How a Small Binder Meets a Mixed Greasy and Charged Surface

This site asks a small protein to do several jobs at once. The target, a thioredoxin family protein from bacteria, sets a greasy patch beside a pair of acidic residues and a stretch of basic and hydroxyl-bearing side chains. A binder has to cover the first without leaving the charges and hydrogen-bonding groups of the others unanswered. Nothing here was measured in a laboratory: the structures and the outcomes alike are computed by a model.

Target sequence: MSLAVIKFSSEECGICHKMSFYDKKVAEELGLEFIDVKMQDTTAYRKYRKILLTQYPDKSEMGWPTYIICNSPEGEFQIVGEVKGGHPKGEFRSRLQEVLDSTGNQN
Starting binder, 64 residues: QSALSRYNGSFKPWESMLEFQDKLRAAGSRRARREVKRFFMRRYREMGFSRRQIRRMLRRVAAQ

Computed backbone of the complex, before any changes:
């Protein structure tokens, strides 16, 4: 079982673009599969929108970008955390690590 | 005003994009397709997107 991080973003979002310089690499260095879902890629959004709606069931405020961390993203998924918004590379890594640490508290 | 503040706070742009695609695909004429585009241009303008942003977004989706 491996965890994935799903980036929900937009082609019209500057912060989303800035994050793309390191977000995938950081995620993969932490052992996470990286899935990039842009609002304008409706095929990808239809595939993963259930995960986004589960995290935000009342269509409440989400960030640009929003990263959702879950297992089994194409099946019966379980969300284990999120990172909302853009962050400097080091802080982004720390926030992903915090999610991984909270998920692995059986360690 | 940052790009993040313009996109913050709503699923509405995401769900409206799917609705746009569905209605565009269901349109049975060039005139009907044009009316769908006008309707969603107005909807995204009401959300605060610029005309240029909306044209790029809707064109990107219409090409799918």
């Amino acid at each position: 079982m491996s965890l994935a991080v799903i980036k929900f973003s937009s082609e019209e979002c500057g912060i989303c673009h800035k994050m793309s310089f390191y977000d995938k690499k950081v995620a993969e260095e932490l052992g996470l599969e990286f899935i990039d879902v842009k609002m304008q890629d409706t095929t990808a959004y239809r595939k993963y929108r259930k995960i986004l709606l589960t995290q935000y069931p009342d269509k409440s405020e989400m960030g640009w970008p929003t990263y959702i961390i879950c297992n089994s993203p194409e099946g019966e998924f379980q969300i284990v955390g999120e990172v909302k918004g853009g962050h400097p590379k080091g802080e982004f890594r720390s926030r992903l690590q915090e999610v991984l640490d909270s998920t692995g508290n059986q360690n | 005003q940052s790009a993040l503040s313009r996109y913050n706070g709503s699923f509405k742009p995401w769900e409206s994009m799917l609705e746009f695609q569905d209605k565009l695909r269901a349109a049975g004429s060039r005139r009907a397709r044009r009316e769908v585009k006008r309707f969603f241009m107005r909807r995204y303008r009401e959300m605060g997107f610029s005309r240029r942003q909306i044209r790029r977004m809707l064109r990107r989706v219409a090409a799918q």

On the target, Leu52, Leu53, Tyr56, Met62 and Trp64 supply much of the greasy surface, Glu11 and Glu12 the acid, and Thr42, Arg46 and Arg49 the polar stretch. The binder lays its first helix over the greasy and basic parts, points Arg56 and Arg60 of its third helix at the acids, and ends with Gln64 near target Gln40 and Thr42. Each mutant below is compared with the template, meaning the best-ranked design so far.

What if the binder's last residue turns greasy, with Q64L? In the template, the Gln64 side chain hydrogen-bonds to the backbone of target Gln40 and Thr42, and to the Thr42 side chain. The mutant ranks far lower, and the template stays. The model finds no reliable placement for Leu64. A likely reason is that leucine cannot form the hydrogen bonds that glutamine makes here.

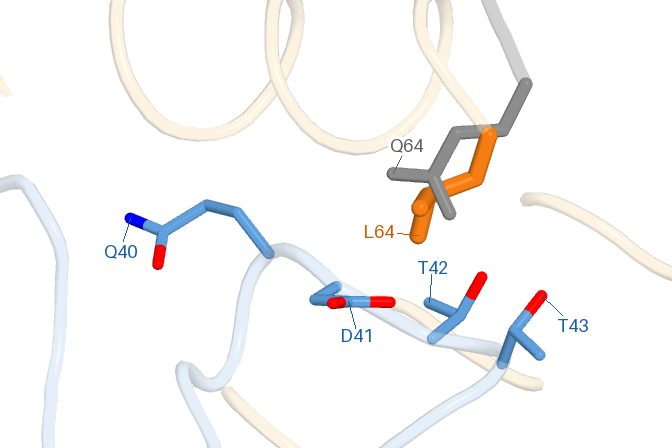
Close-up of Q64L laid onto the template's pose, with the old side chain gray, the new one orange and target residues Gln40, Asp41, Thr42 and Thr43 blue. Dashes in these pictures mark polar contacts in a single prediction; the discussion ignores those that don't recur across predictions.

Can an aromatic ring stand in for a charge? The mutant N8Q+R60F changes loop residue Asn8, which only grazes target Met62, Gly63 and Trp64, and third-helix Arg60, which packs against target Glu11 and Gln40 and forms a salt bridge with Glu11. The pair is strongly disfavored by the calculation, so neither swap is kept. No dependable contacts can be read for either new residue. Phenylalanine has no charge to offer Glu11, which may matter, but the two swaps are not separated.

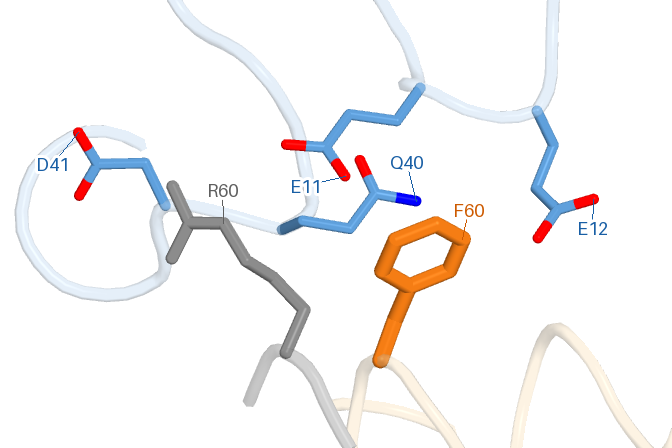
Close-up of R60F, with target residues Glu11, Glu12, Gln40 and Asp41.

How much rests on the big ring in the first helix? W14P+R60K replaces Trp14, which packs against target Phe8, Ser9, Lys38, Met39, Tyr45, Met62 and Trp64, and gives Arg60 a different positive side chain. This is a far poorer predicted binder, and the template is unchanged. The model offers no trustworthy pose. Proline removes the aromatic ring and tends to disrupt helices, a plausible cause, though R60K could contribute.

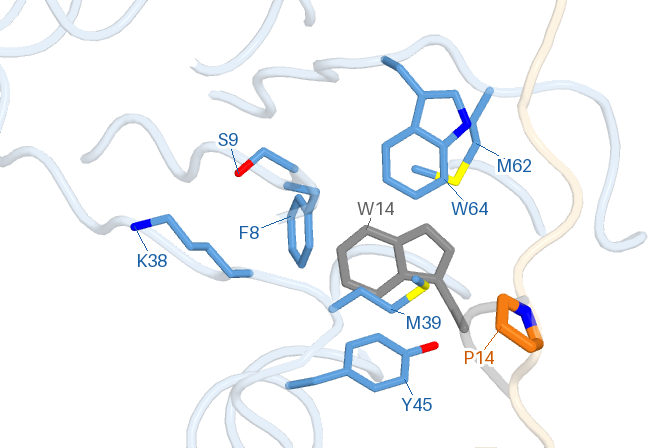
Close-up of W14P laid onto the template's pose, with target residues Phe8, Ser9, Lys38, Met39, Tyr45, Met62 and Trp64.

What does the other third-helix arginine do? L4I+R56M alters Leu4, a loop residue with no lasting target contact, and Arg56, which packs against target Glu12 and pairs with its charge. The mutant ranks lower, and the template stays. Met56 holds no steady contact, while Phe11, Pro13 and Trp14 each lose a contact with the target, at Lys59, Met39 and Ser9 respectively. Loss of the charge facing Glu12 probably hurts, but L4I came along too.

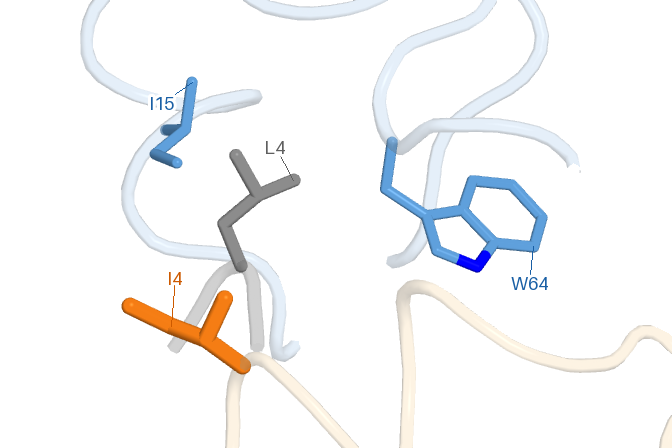
Close-up of L4I, with target residues Ile15 and Trp64.

Would a smaller aromatic ring serve at position 14? W14F trades the broad tryptophan, with its seven target neighbors, for phenylalanine. The mutant ranks higher and becomes the template, so Phe14 is carried forward. Phe14 packs against target Met39, Gln40, Tyr45 and Trp64. Nearby, Gly9 gains a backbone hydrogen bond with target Glu61, and Phe11 gains one with Lys59 as well as packing on Met39. Pro13 and Met17 let go of Met39, and Gln53 lets go of Glu12. Perhaps the smaller ring stays greasy while letting its neighbors settle closer.

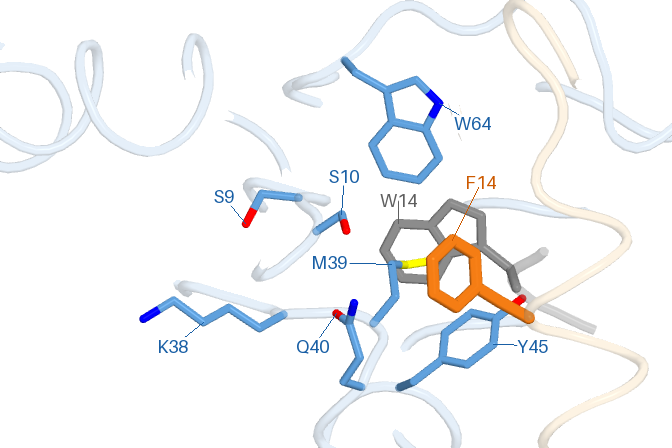
Close-up of W14F, with target residues Ser9, Ser10, Lys38, Met39, Gln40, Tyr45 and Trp64.

Does a salt bridge care about one extra carbon? D22E lengthens first-helix Asp22, which pairs with target Arg46, and keeps its negative charge. It is predicted to impair binding, and the template keeps Asp22. Glu22 still pairs with Arg46, and Leu4, Pro13 and Phe14 each pick up a target contact. Against that, Gly9 loses its bond with Glu61, Ser10 its bond to the backbone of Lys59, and Phe11 its packing on Met39. The extra length may disturb this neighborhood, but the contacts do not settle the matter.

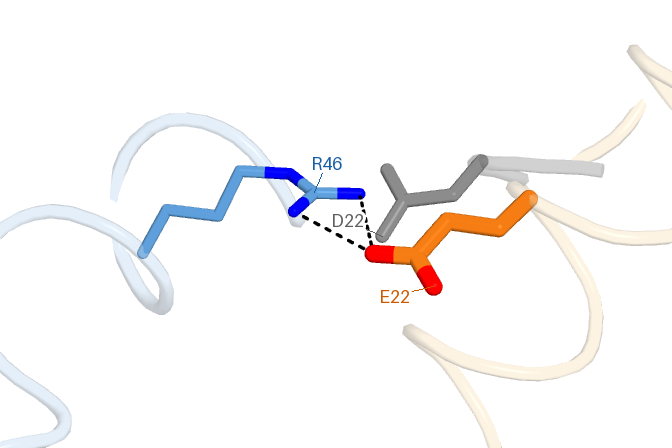
Close-up of D22E, with target residue Arg46.

What if the negative charges on the first helix go? E15K+D22L acts on Glu15, which hydrogen-bonds to target Tyr45, pairs with Arg49 and packs against Lys59, and on Asp22, the partner of Arg46. The mutant ranks far lower, and both acids stay in the template. No new contacts can be trusted. Lys15 would put like charge near Arg49 and Leu22 would leave Arg46 unpaired; either could explain the drop.

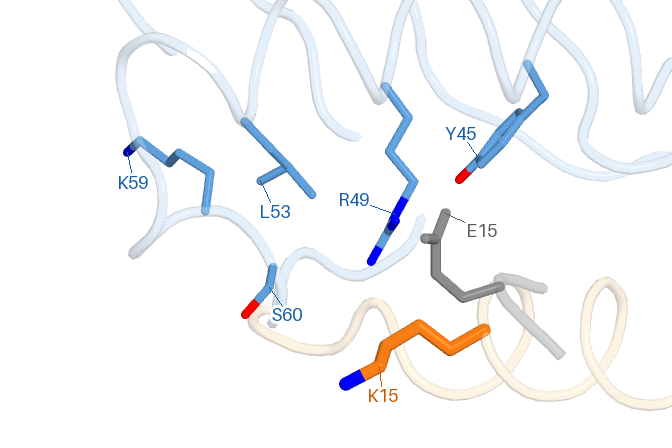
Close-up of E15K, with target residues Tyr45, Arg49, Leu53, Lys59 and Ser60.

Can the loop glycine take a small side chain while Asp22 becomes a large ring? In G9A+D22W, Gly9 starts with backbone hydrogen bonds to target Glu61 and Met62, and Asp22 with its Arg46 salt bridge. The calculation strongly disfavors the pair, and the template holds. The predicted placement is too uncertain to compare contacts. Losing the charge opposite Arg46 is a reasonable suspect, but G9A is not cleared.

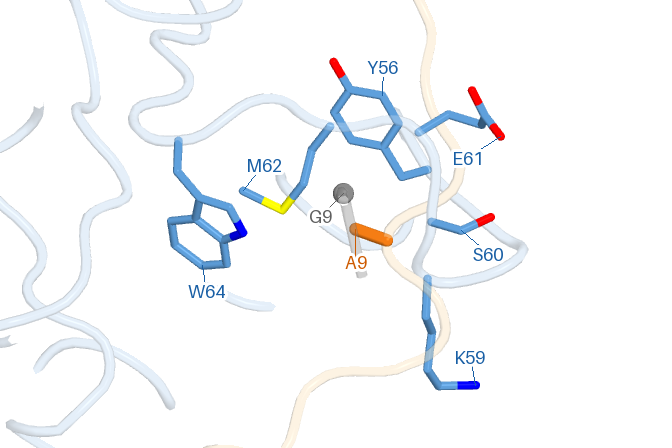
Close-up of G9A laid onto the template's pose, with target residues Tyr56, Lys59, Ser60, Glu61, Met62 and Trp64.

And if both the loop and the helix gain bulk? G9F+L18W puts rings at Gly9, with its two backbone bonds, and at Leu18, which packs against target Thr42, Tyr45 and Arg46 and gives a backbone hydrogen bond to Arg46. This mutant is expected to reduce affinity greatly, so the template is kept. Neither ring has a reliable pose. The added size may not fit, though which swap does the harm is unknown.

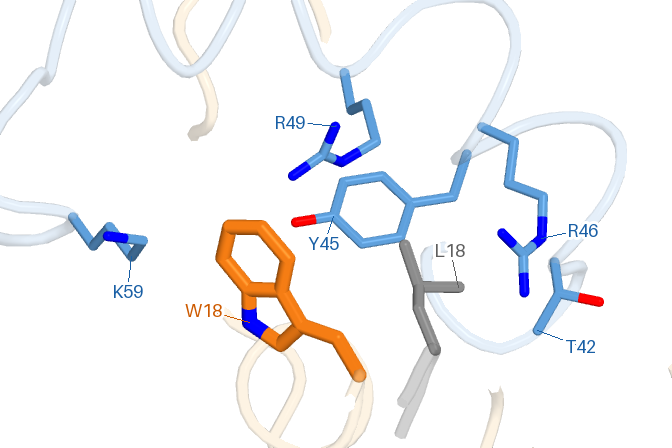
Close-up of L18W laid onto the template's pose, with target residues Thr42, Tyr45, Arg46, Arg49 and Lys59.

How small can the greasy side chains become? L4A+F14A trims Leu4, which just reaches target Trp64, and Phe14, which packs against Met39, Gln40, Tyr45 and Trp64. The mutant is a much poorer predicted binder, and the template retains both residues. The interface is not confidently placed. Alanine is probably too small to replace the ring's packing, although the partner swap clouds the reading.

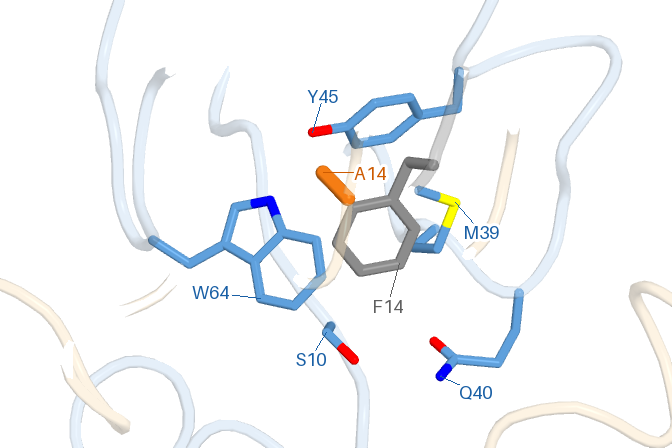
Close-up of F14A, with target residues Ser10, Met39, Gln40, Tyr45 and Trp64.

What happens when a loop hydroxyl gives way to a greasy group? S10L+D22E changes Ser10, whose side chain hydrogen-bonds to the backbone of target Lys59, and lengthens Asp22. The mutant ranks far lower, with no carry-over. Its contacts cannot be read. D22E alone ranks lower by a smaller margin, so S10L seems to add to the damage, perhaps because leucine cannot make serine's hydrogen bond.

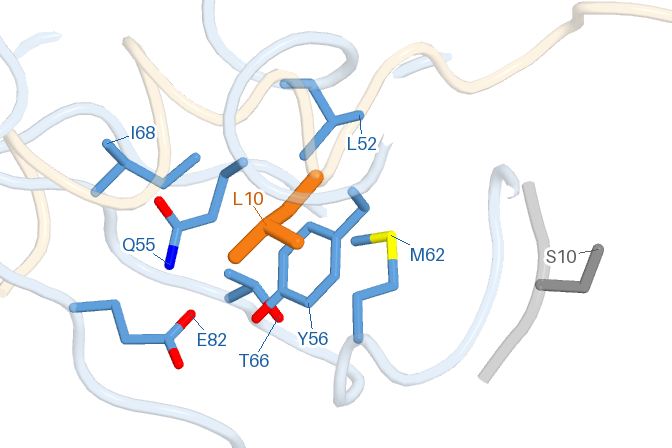
Close-up of S10L laid onto the template's pose, with target residues Leu52, Gln55, Tyr56, Met62, Thr66, Ile68 and Glu82.

Could a large ring do the work of a polar side chain? Q21W replaces first-helix Gln21, which hydrogen-bonds to target Thr42 and Arg46 and packs against Thr42. On its own, this swap is predicted to impair binding severely, and Gln21 stays. The model gives Trp21 no dependable position. Tryptophan is much bulkier and loses glutamine's amide, a likely mismatch with this polar corner.

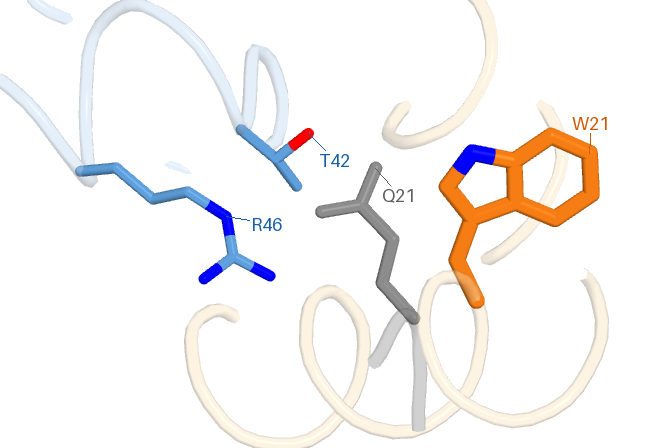
Close-up of Q21W laid onto the template's pose, with target residues Thr42 and Arg46.

What if position 14 becomes polar and the chain end greasy? F14S+Q64M exchanges the Phe14 ring, packed on Met39, Gln40, Tyr45 and Trp64, and Gln64, with its hydrogen bonds to Gln40 and Thr42. The mutant falls far below the template, which remains. No contact is placed with confidence. Each swap puts the opposite polarity where the old residue worked, a probable fault in both, though their shares cannot be divided.

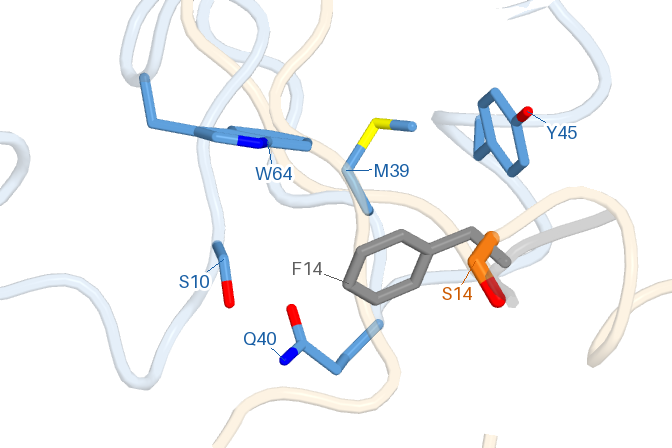
Close-up of F14S laid onto the template's pose, with target residues Ser10, Met39, Gln40, Tyr45 and Trp64.

Can the greasy contacts be redistributed? G9M+F11I gives a long side chain to Gly9, which has only its backbone bonds to Glu61 and Met62, and slims Phe11, which packs against target Met39, Leu52, Leu53, Tyr56, Lys59 and Met62. The pair is favored by the calculation, and both swaps enter the template. The binder shifts. Met9 keeps the Met62 backbone bond and packs on Met62 and Trp64; Ile11 keeps Leu52, Leu53 and Tyr56; Phe14 gains Phe8, Ser9 and Leu52. Met9's added greasy surface may help, but the gain belongs to the pair.

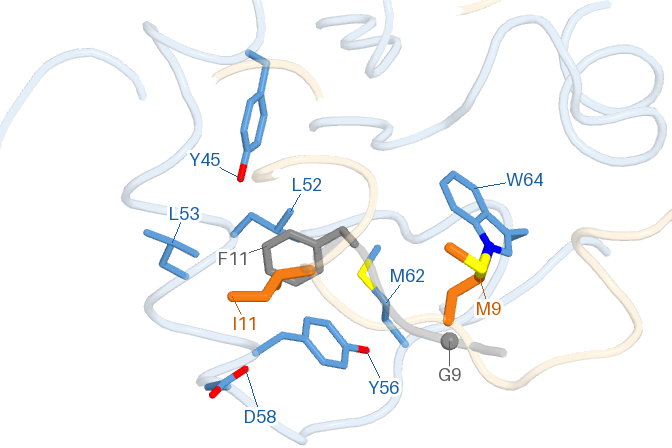
Close-up of G9M+F11I, with target residues Tyr45, Leu52, Leu53, Tyr56, Asp58, Met62 and Trp64.

Does the third helix need its side chains facing Glu12? Q53G+R56P removes Gln53, which packs on that target residue, and Arg56, which packs on it and pairs with its charge. The mutant ranks lower, and the template is retained. Gly53 hardly reaches Glu12 and Pro56 has no stable contact; Phe49 moves onto Glu12 instead. Met9, Arg60 and Gln64 each lose a contact. The missing positive charge is a likely factor, but the swaps remain entangled.

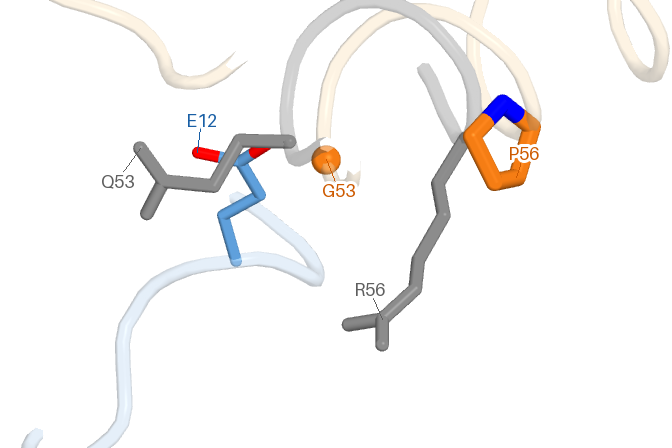
Close-up of Q53G+R56P, with target residue Glu12.

Are two conservative swaps harmless? M17L+R60K changes Met17, which packs on target Met39, and Arg60, which packs on Glu11 and Gln40 and pairs with Glu11. It ranks far lower, leaving the template intact. Lys60 keeps the salt bridge but loses Gln40, and Leu17 only skims Gln40. The pose shifts, costing Met9 its packing on Met62 and Phe14 its contacts with Phe8 and Ser9. Charge alone evidently does not secure the prediction; the contacts do not say which swap starts the shift.

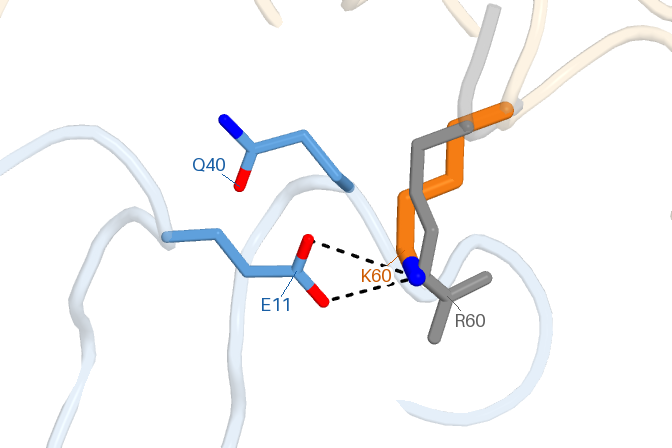
Close-up of R60K, with target residues Glu11 and Gln40.

Is a shorter acid enough at position 15? E15D keeps the charge of Glu15, which hydrogen-bonds to target Tyr45, pairs with Arg49 and packs on Tyr45 and Leu53. This single swap makes a far poorer predicted binder, so Glu15 stays. Asp15 keeps the hydrogen bond and the salt bridge but loses the packing. The pose moves, and Met9 loses both its contacts with Met62. Glutamate's extra length probably matters as well as its charge.

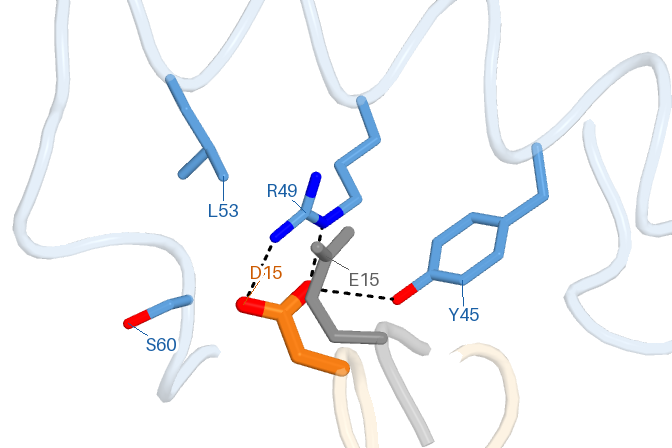
Close-up of E15D, with target residues Tyr45, Arg49, Leu53 and Ser60.

Would a ring with a hydroxyl suit position 11? I11Y replaces Ile11, which packs on target Leu52, Leu53 and Tyr56. The mutant ranks far lower, and Ile11 remains. Tyr11 has no reliable pose. Since phenylalanine served here in earlier templates, a ring as such is not excluded; the added polar hydroxyl may sit badly against greasy neighbors.

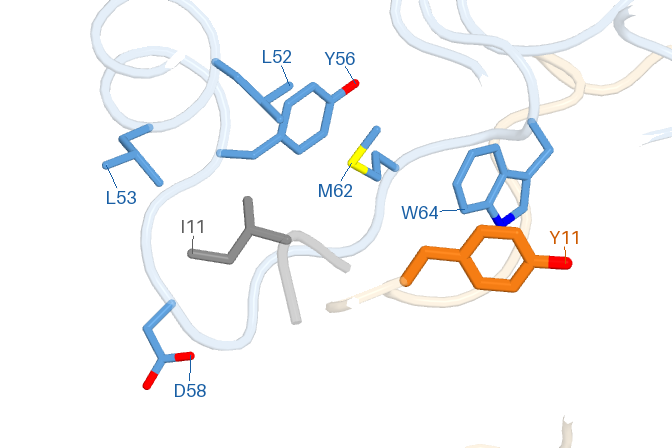
Close-up of I11Y laid onto the template's pose, with target residues Leu52, Leu53, Tyr56, Asp58, Met62 and Trp64.

The best-ranked design carries G9M+F11I+W14F and ranks higher than the starting binder.

Final binder sequence: QSALSRYNMSIKPFESMLEFQDKLRAAGSRRARREVKRFFMRRYREMGFSRRQIRRMLRRVAAQ

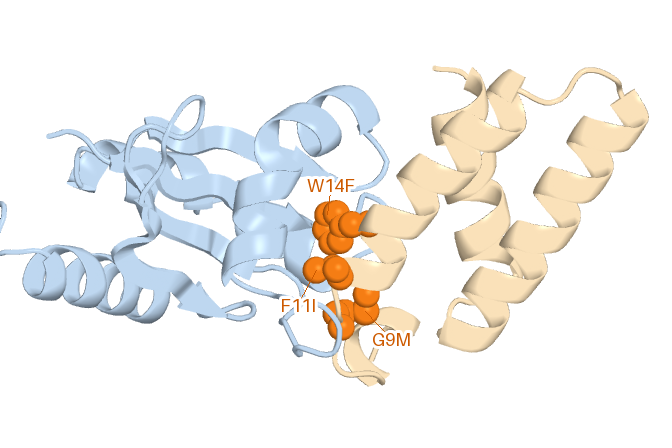
The whole final complex, with the target pale blue, the binder pale orange and the side chains that differ from the start shown as orange spheres.

For the greasy patch, the predictions favor a mid-sized aromatic at position 14: phenylalanine outranks tryptophan, while proline, alanine and serine fare badly, each alongside another swap. At position 11 they favor a purely greasy side chain and disfavor tyrosine. Methionine at position 9 does well together with Ile11, but its own share is untested.

For the basic stretch, the predictions favor glutamate at 15 and aspartate at 22. The single swaps E15D and D22E both rank lower, so the right charge at the wrong length is not enough. Gln21 and Gln64 appear to need their polar side chains: tryptophan at 21 and leucine at 64 each fail alone.

For the acidic pair, arginine at 56 and 60 is the favored choice, with less certainty, because every swap there came with another. The main things to avoid are greasy replacements at the hydrogen-bonding positions, lost or reversed charge opposite Arg46 and Arg49, and the assumption that a similar side chain will behave the same. All of this is what the predictions favor, and only experiments can show whether any of these designs binds.